# Mutating an antibody Fv against an ArsR/SmtB family transcription factor

The target is an ArsR/SmtB family transcription factor: MATALDIFRALADATRLRILALLRTMELSVGELAQVLGQSQPRVSRHVKILVDAGLAERRKEGSWVFVALGVADRTGPVLAALDGWDLDGWKGAQGDHWTAADAARLAAVRAD

The starting Fv, with heavy (HC) and light (LC) chains each numbered sequentially: VH: QVQLVQSGAEVKKPGSSVKVSCKASGGSISNDFVSWVRQAPGQGLEWMGWIIPATGDSNYAQKFQGRVIITADESSNTAYMELNSLKSEDTAVYYCAKSTDDDDGYDISDKEFALEIWGQGTMVTVSS VL: DIVLTQTPLSLPVSLGDQASISCRSSQSVKLSNGDTLFHWYLQKPGQSPKLLIYKVSNRASGVPDRFSGSGSGTDFTLKISRVEAEDLGVYFCSQADVFARFTFGAGTKLELK

In silico complex, binder last:
Amino acid sequence: MATALDIFRALADATRLRILALLRTMELSVGELAQVLGQSQPRVSRHVKILVDAGLAERRKEGSWVFVALGVADRTGPVLAALDGWDLDGWKGAQGDHWTAADAARLAAVRAD
Amino acid sequence: QVQLVQSGAEVKKPGSSVKVSCKASGGSISNDFVSWVRQAPGQGLEWMGWIIPATGDSNYAQKFQGRVIITADESSNTAYMELNSLKSEDTAVYYCAKSTDDDDGYDISDKEFALEIWGQGTMVTVSS
Amino acid sequence: DIVLTQTPLSLPVSLGDQASISCRSSQSVKLSNGDTLFHWYLQKPGQSPKLLIYKVSNRASGVPDRFSGSGSGTDFTLKISRVEAEDLGVYFCSQADVFARFTFGAGTKLELK
Repeated sequence: MATALDIFRALADATRLRILALLRTMELSVGELAQVLGQSQPRVSRHVKILVDAGLAERRKEGSWVFVALGVADRTGPVLAALDGWDLDGWKGAQGDHWTAADAARLAAVRAD
Repeated sequence: QVQLVQSGAEVKKPGSSVKVSCKASGGSISNDFVSWVRQAPGQGLEWMGWIIPATGDSNYAQKFQGRVIITADESSNTAYMELNSLKSEDTAVYYCAKSTDDDDGYDISDKEFALEIWGQGTMVTVSS
Repeated sequence: DIVLTQTPLSLPVSLGDQASISCRSSQSVKLSNGDTLFHWYLQKPGQSPKLLIYKVSNRASGVPDRFSGSGSGTDFTLKISRVEAEDLGVYFCSQADVFARFTFGAGTKLELK
């Protein structure tokens, strides 16, 4: 079971915050996350593992596909609420500001293919 | 410091399969990725695929899709590459290679999974 | 598929010479986050390949500062300021895409005149 320190360590990374923001909108494979983030798939796989170990994300199997989703609401809800409430480093803007808009545009392009 | 030790040379007939092992010592293979790269005699390097043992994520070169199976066993700290339906063109030295872990497990290395540590290579000869 | 073209294929040198090896990609190898997954390896006779340079210009651990990498877009160069006997062997450039699918150049053999 992840400690509070493990959760804070997992949150202390810009890429992991972007992953959480994306997962609020839908479940995504690691490959899709890599394309949206513009980072290599092995790198994104490592970030996802850190979030999973902290209980902030989970892997789900659907047939032969593996998706990444937000972890259980009891763990993720307080974290997301705190981030929403602080309005730090464009987190609220991540919902509708420039880096969220860029991620959202890339997500739409990835899903259209 | 991590070392990768591969299984010994193999001689195979066309149509058979080979499974090469790659055992790590001095560190875990779990959090980086392990790639397989081959080199036919007198030829260059050819990437086959990779796996991240801790997550099970993998990717294969299109040329080998359907013939290669890359697996890992975290408990034995060993990666495997199995190549099926062997042809004479598959005669090569097969290497496993990996990147290193980050410093504390939370800061992902900026090496972008460049292949820093290589096994000694395994010669696989396919002849009729 | 991205093709990497190395020149020259054979580079005869005297010890103490400067050496320059070129690698050209058929397409840009830059990820959308700005990273370029372009690396150089050296394979000495009878040995496994060894990483020299990662991400265009960063020396791997233990690599002497006489090795330098540069380039952008499609054109990349490895330079050796003063060739030593231990530098002889075959040099490979490589690239990876966002899915970490690697390709390699054909190699450049650095050999004594």

All structures and mutational effects described here are computed predictions, not measurements.

## HC D110E

HC D110, in CDR-H3, only grazes target R43. Lengthening it to glutamate is predicted to leave the complex about as stable. The glutamate finds no lasting partner, so the extra reach apparently offers nothing, and the starting Fv remains the working design.

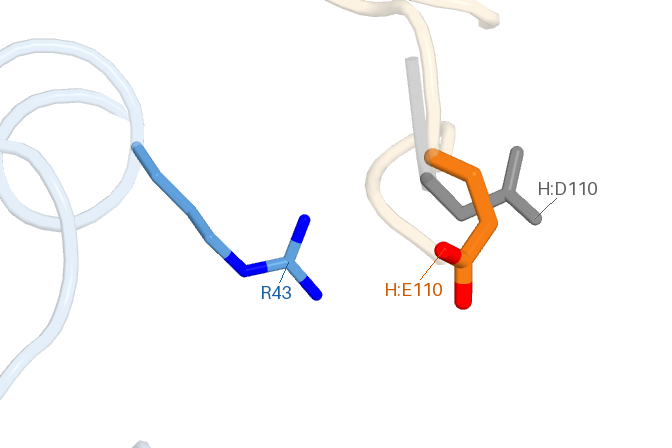
HC D110E beside target R43, with the old side chain gray, the new one orange and the target blue. Only one of the repeated predictions is pictured each time, with dashes for its possible hydrogen bonds; the text goes by what most predictions agree on, which may be fewer bonds.

## HC D57S/S58R

In CDR-H2, HC D57 hydrogen-bonds to target S45, while HC S58 brushes target Q41. The double mutant is expected to be a much weaker binder and is dropped. It cannot be placed reliably on the target. Losing the hydrogen bond or adding positive charge near a basic surface could be responsible, but the two mutations cannot be separated.

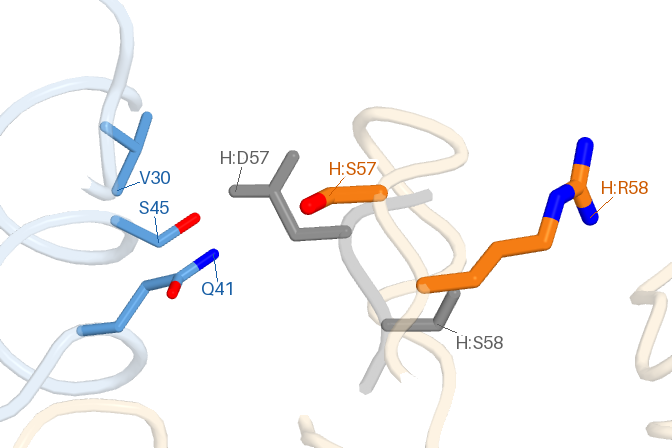
HC D57S/S58R with target V30, Q41 and S45.

## LC L31G

LC L31, in CDR-L1, rests against target Q39. Glycine here is predicted to destabilize the complex severely, so leucine stays. No dependable binding geometry emerges. Removing the side chain probably costs packing and may also loosen the loop.

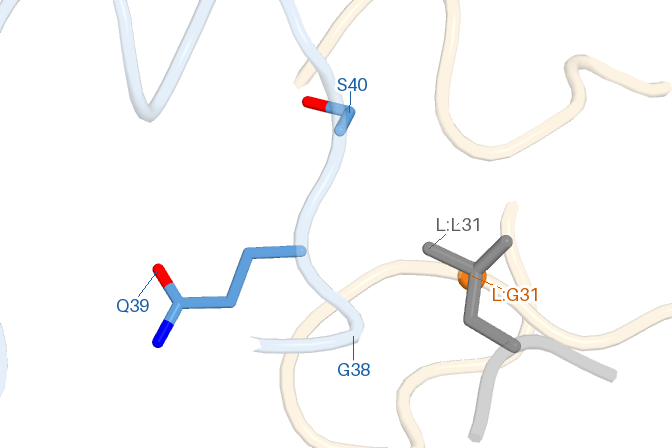
LC L31G laid onto the earlier design's pose, with target G38, Q39 and S40.

## HC N31S

HC N31, in CDR-H1, makes a backbone hydrogen bond with target R46. With serine, the design is expected to be a far weaker binder and is set aside. Its position on the target is uncertain, and the original contact does not readily explain so large an effect.

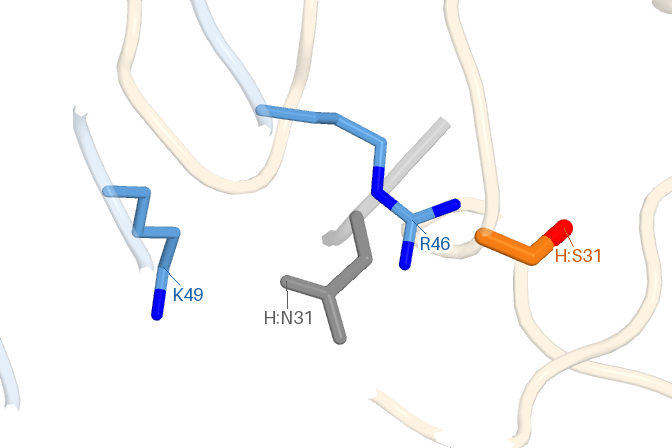
HC N31S with target R46 and K49.

## HC W50Q/D101E

HC W50, in CDR-H2, lies against target Q41 and P42, and HC D101, in CDR-H3, just reaches target R46. Together the mutations are predicted to destabilize the complex, and neither is kept.

The glutamine only skims target P42, and the glutamate has no steady partner. HC F33 also loses target P42, LC N33 its backbone bond with target G38, and LC V98 its packing with target A34. Removing the broad indole may shift the whole Fv, although D101E could contribute.

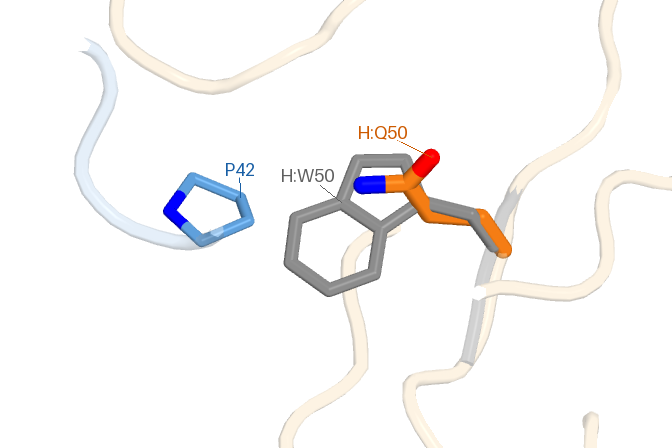
HC W50Q with target P42, the old binder laid onto the new pose.

## LC V98I

LC V98, in CDR-L3, touches target A34 and shares a backbone-to-backbone hydrogen bond with target Q41. Isoleucine is predicted to stabilize the complex, and this becomes the working design.

Both contacts survive, and the side chain now also reaches target G38 and Q39, suggesting that the extra carbon fills space where the helix gives way to a loop. Elsewhere, HC Y106 gains a hydrogen bond to target D6.

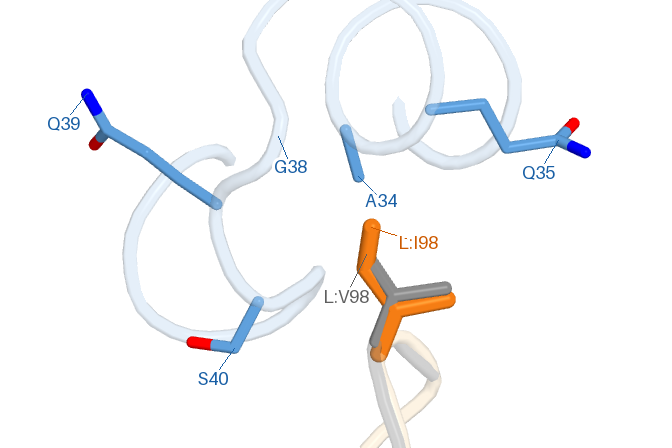
LC V98I with target A34, Q35, G38, Q39 and S40.

## HC F33P

HC F33, in CDR-H1, sits against target P42. The proline design is expected to be a stronger binder and is carried forward.

Proline keeps that contact while its neighbors adjust: HC D32 forms a salt bridge with target R46, and HC N31 packs against the same arginine. At target R43, HC F113 gains packing as HC E112 loses it, and HC T55 lets go of target S45 and K49. Proline's constrained backbone may shape CDR-H1 to engage target R46.

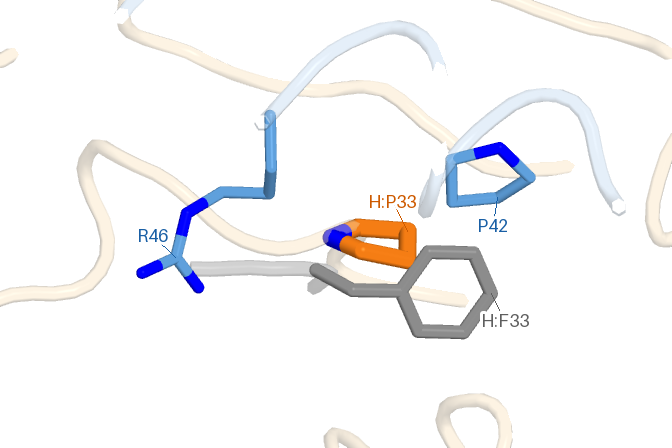
HC F33P with target P42 and R46.

## HC K111R

HC K111, in CDR-H3, has no persistent contact with the target. With arginine, the design is expected to bind about as well, and lysine is retained. The arginine finds no partner either, as seems reasonable for a charge-preserving swap off the contact surface.

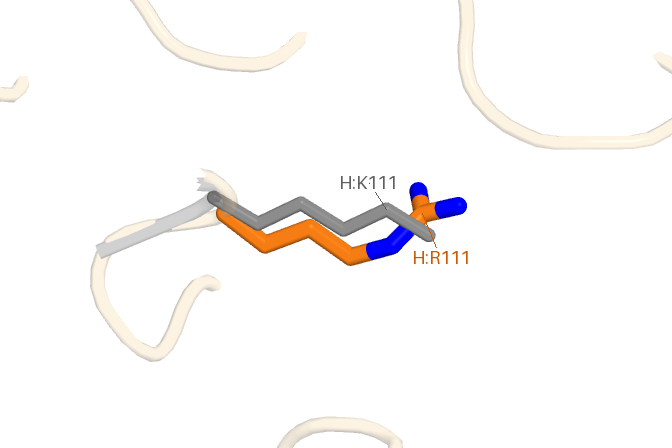
HC K111R, with no target residue close enough to draw.

## HC P33T

HC P33 contacts target P42 in the working design. Replacing it with threonine is predicted to destabilize the complex, so proline stays.

Threonine still meets target P42, and HC N31 and T55 recover earlier hydrogen bonds. However, the HC D32 salt bridge disappears, along with packing at target K49 and I50. All three residues tried here touch target P42, but only proline comes with that salt bridge, which points to loop shape as its advantage.

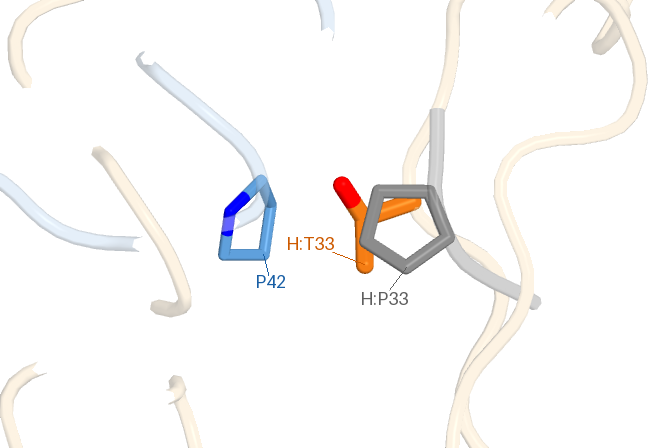
HC P33T with target P42.

## HC T55V

HC T55, in CDR-H2, now leans on target R59. Valine is predicted to neither stabilize nor destabilize the complex appreciably, and is not adopted. It makes the same contact, though HC A54 loses target K49. The hydroxyl is probably dispensable because its bond to target S45 is already gone.

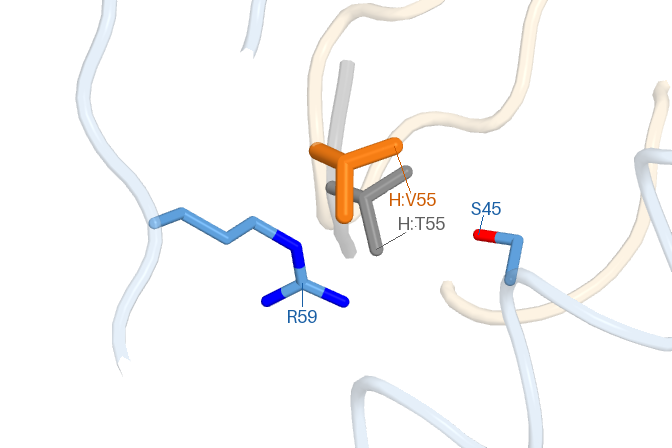
HC T55V with target S45 and R59.

## LC F99V

LC F99, in CDR-L3, covers G31 and Q35 on a target helix. The valine design is expected to be a much weaker binder and is discarded. Valine loses both contacts and merely grazes target Q41, while some HC packing rearranges. Glycine leaves the helix surface open, and an aromatic ring can probably lie there in a way that short, branched valine cannot.

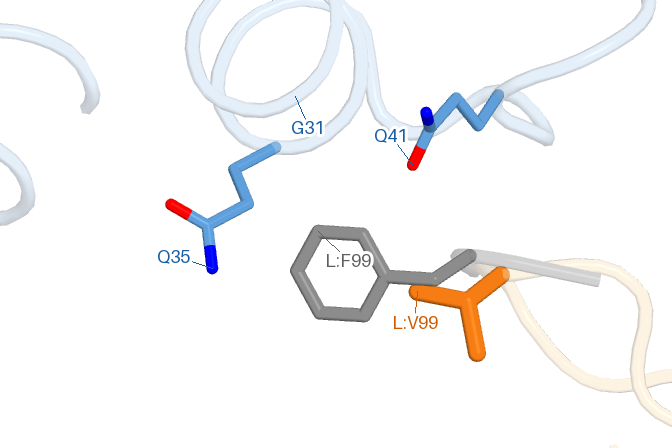
LC F99V with target G31, Q35 and Q41.

## LC I98N

LC I98 fits against target A34, G38 and Q39, with its backbone bonded to target Q41. Asparagine is predicted to destabilize the complex, and isoleucine remains. The backbone bond persists, but the packing is lost. Taken with valine, this suggests that the position rewards nonpolar bulk.

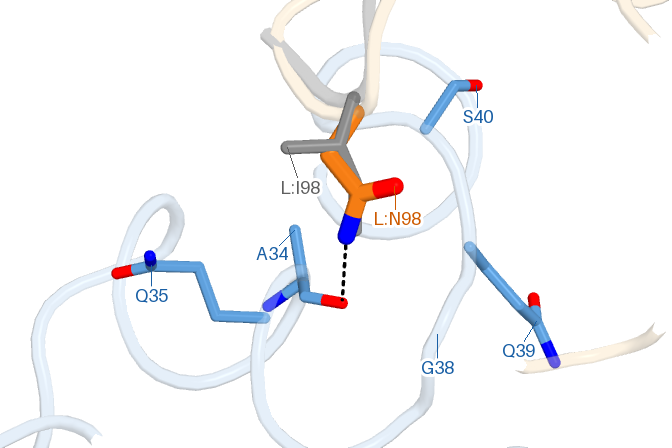
LC I98N with target A34, Q35, G38, Q39 and S40.

## HC D101Y

HC D101 makes no steady target contact in the working design. With tyrosine, the design is expected to be a weaker binder, so aspartate is kept. The ring reaches target P42, and HC T55 and E112 regain contacts, but HC I108 loses target I50 and HC F113 loses target R43. The added bulk may displace more useful CDR-H3 packing.

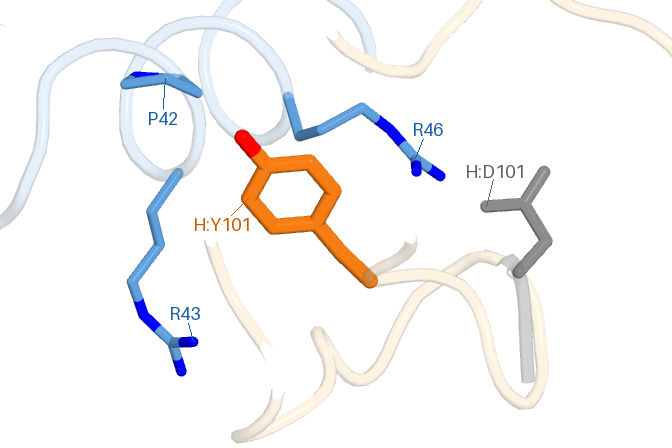
HC D101Y with target P42, R43 and R46, the old binder laid onto the new pose.

## LC S32I

LC S32, in CDR-L1, lightly touches target G38. Isoleucine leaves predicted stability essentially unchanged and is not carried forward. It packs against target G38 and R106, and LC N33 picks up target Q39. But LC N33 loses a hydrogen bond to target G38 and HC I108 loses target I50, so gains and losses may cancel.

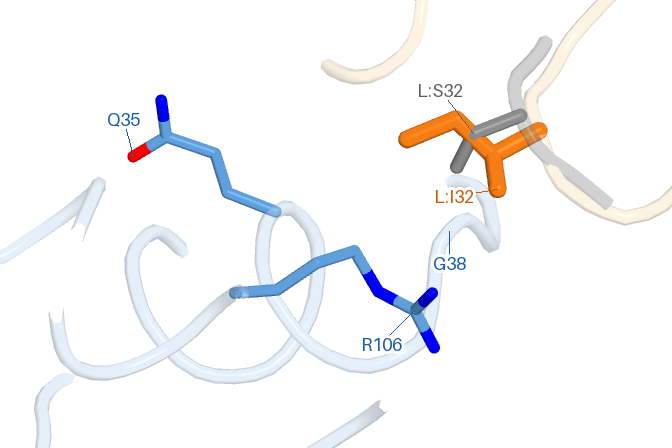
LC S32I with target Q35, G38 and R106.

## HC E112L/F113D

In CDR-H3, HC E112 hydrogen-bonds to target S40, and HC F113 lies against target P42 and R43. The paired mutations are predicted to stabilize the complex, and both enter the working design.

The positions roughly trade roles. Leucine packs against target P42, R43 and R46, while aspartate takes over the bond to target S40 and touches R43. LC N33 gains target Q39, although HC N31 loses target R46 and HC W50 and I52 lose target P42. The new order of nonpolar and acidic groups may fit this patch better, but neither mutation can be credited alone.

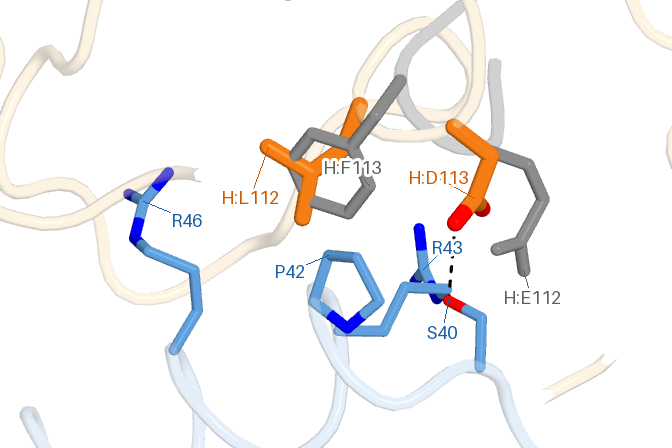
HC E112L/F113D with target S40, P42, R43 and R46.

## LC V98I with HC F33P/E112L/F113D

The best design carries these four mutations and is expected to be a much stronger binder than the starting Fv, with a confidently modelled interface.

Its sequence is: VH: QVQLVQSGAEVKKPGSSVKVSCKASGGSISNDPVSWVRQAPGQGLEWMGWIIPATGDSNYAQKFQGRVIITADESSNTAYMELNSLKSEDTAVYYCAKSTDDDDGYDISDKLDALEIWGQGTMVTVSS VL: DIVLTQTPLSLPVSLGDQASISCRSSQSVKLSNGDTLFHWYLQKPGQSPKLLIYKVSNRASGVPDRFSGSGSGTDFTLKISRVEAEDLGVYFCSQADIFARFTFGAGTKLELK

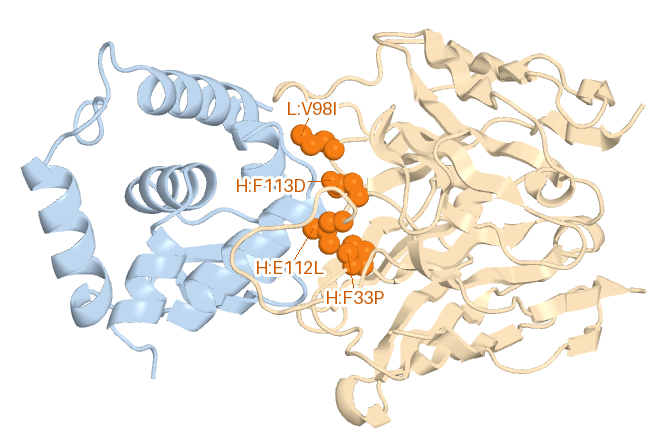
The final complex, with the target pale blue, the binder pale orange and side chains that differ from the start as orange spheres.

## What the predictions favor

The modelled interface centers on the target's G38–S40 loop and its flanking helices. On the LC, the predictions favor isoleucine at 98 against target A34, G38 and Q39, and a large aromatic at 99 over target G31 and Q35.

On the HC, they favor proline at 33 against target P42, with the neighboring acid at 32 paired to target R46. They also favor nonpolar HC 112 together with acidic HC 113, which preserves a hydrogen bond to target S40. HC Y106 and I108 supply further packing around target I50, and HC D104 pairs with target K49, though none of these is varied here.

The predictions argue against shrinking LC L31 or F99, making LC 98 polar, or placing serine at HC 31, threonine at HC 33 or tyrosine at HC 101. HC D57S/S58R and W50Q/D101E are disfavored as pairs. Conservative swaps at HC 55, 110 and 111 offer little, and new contacts need to be weighed against those they displace.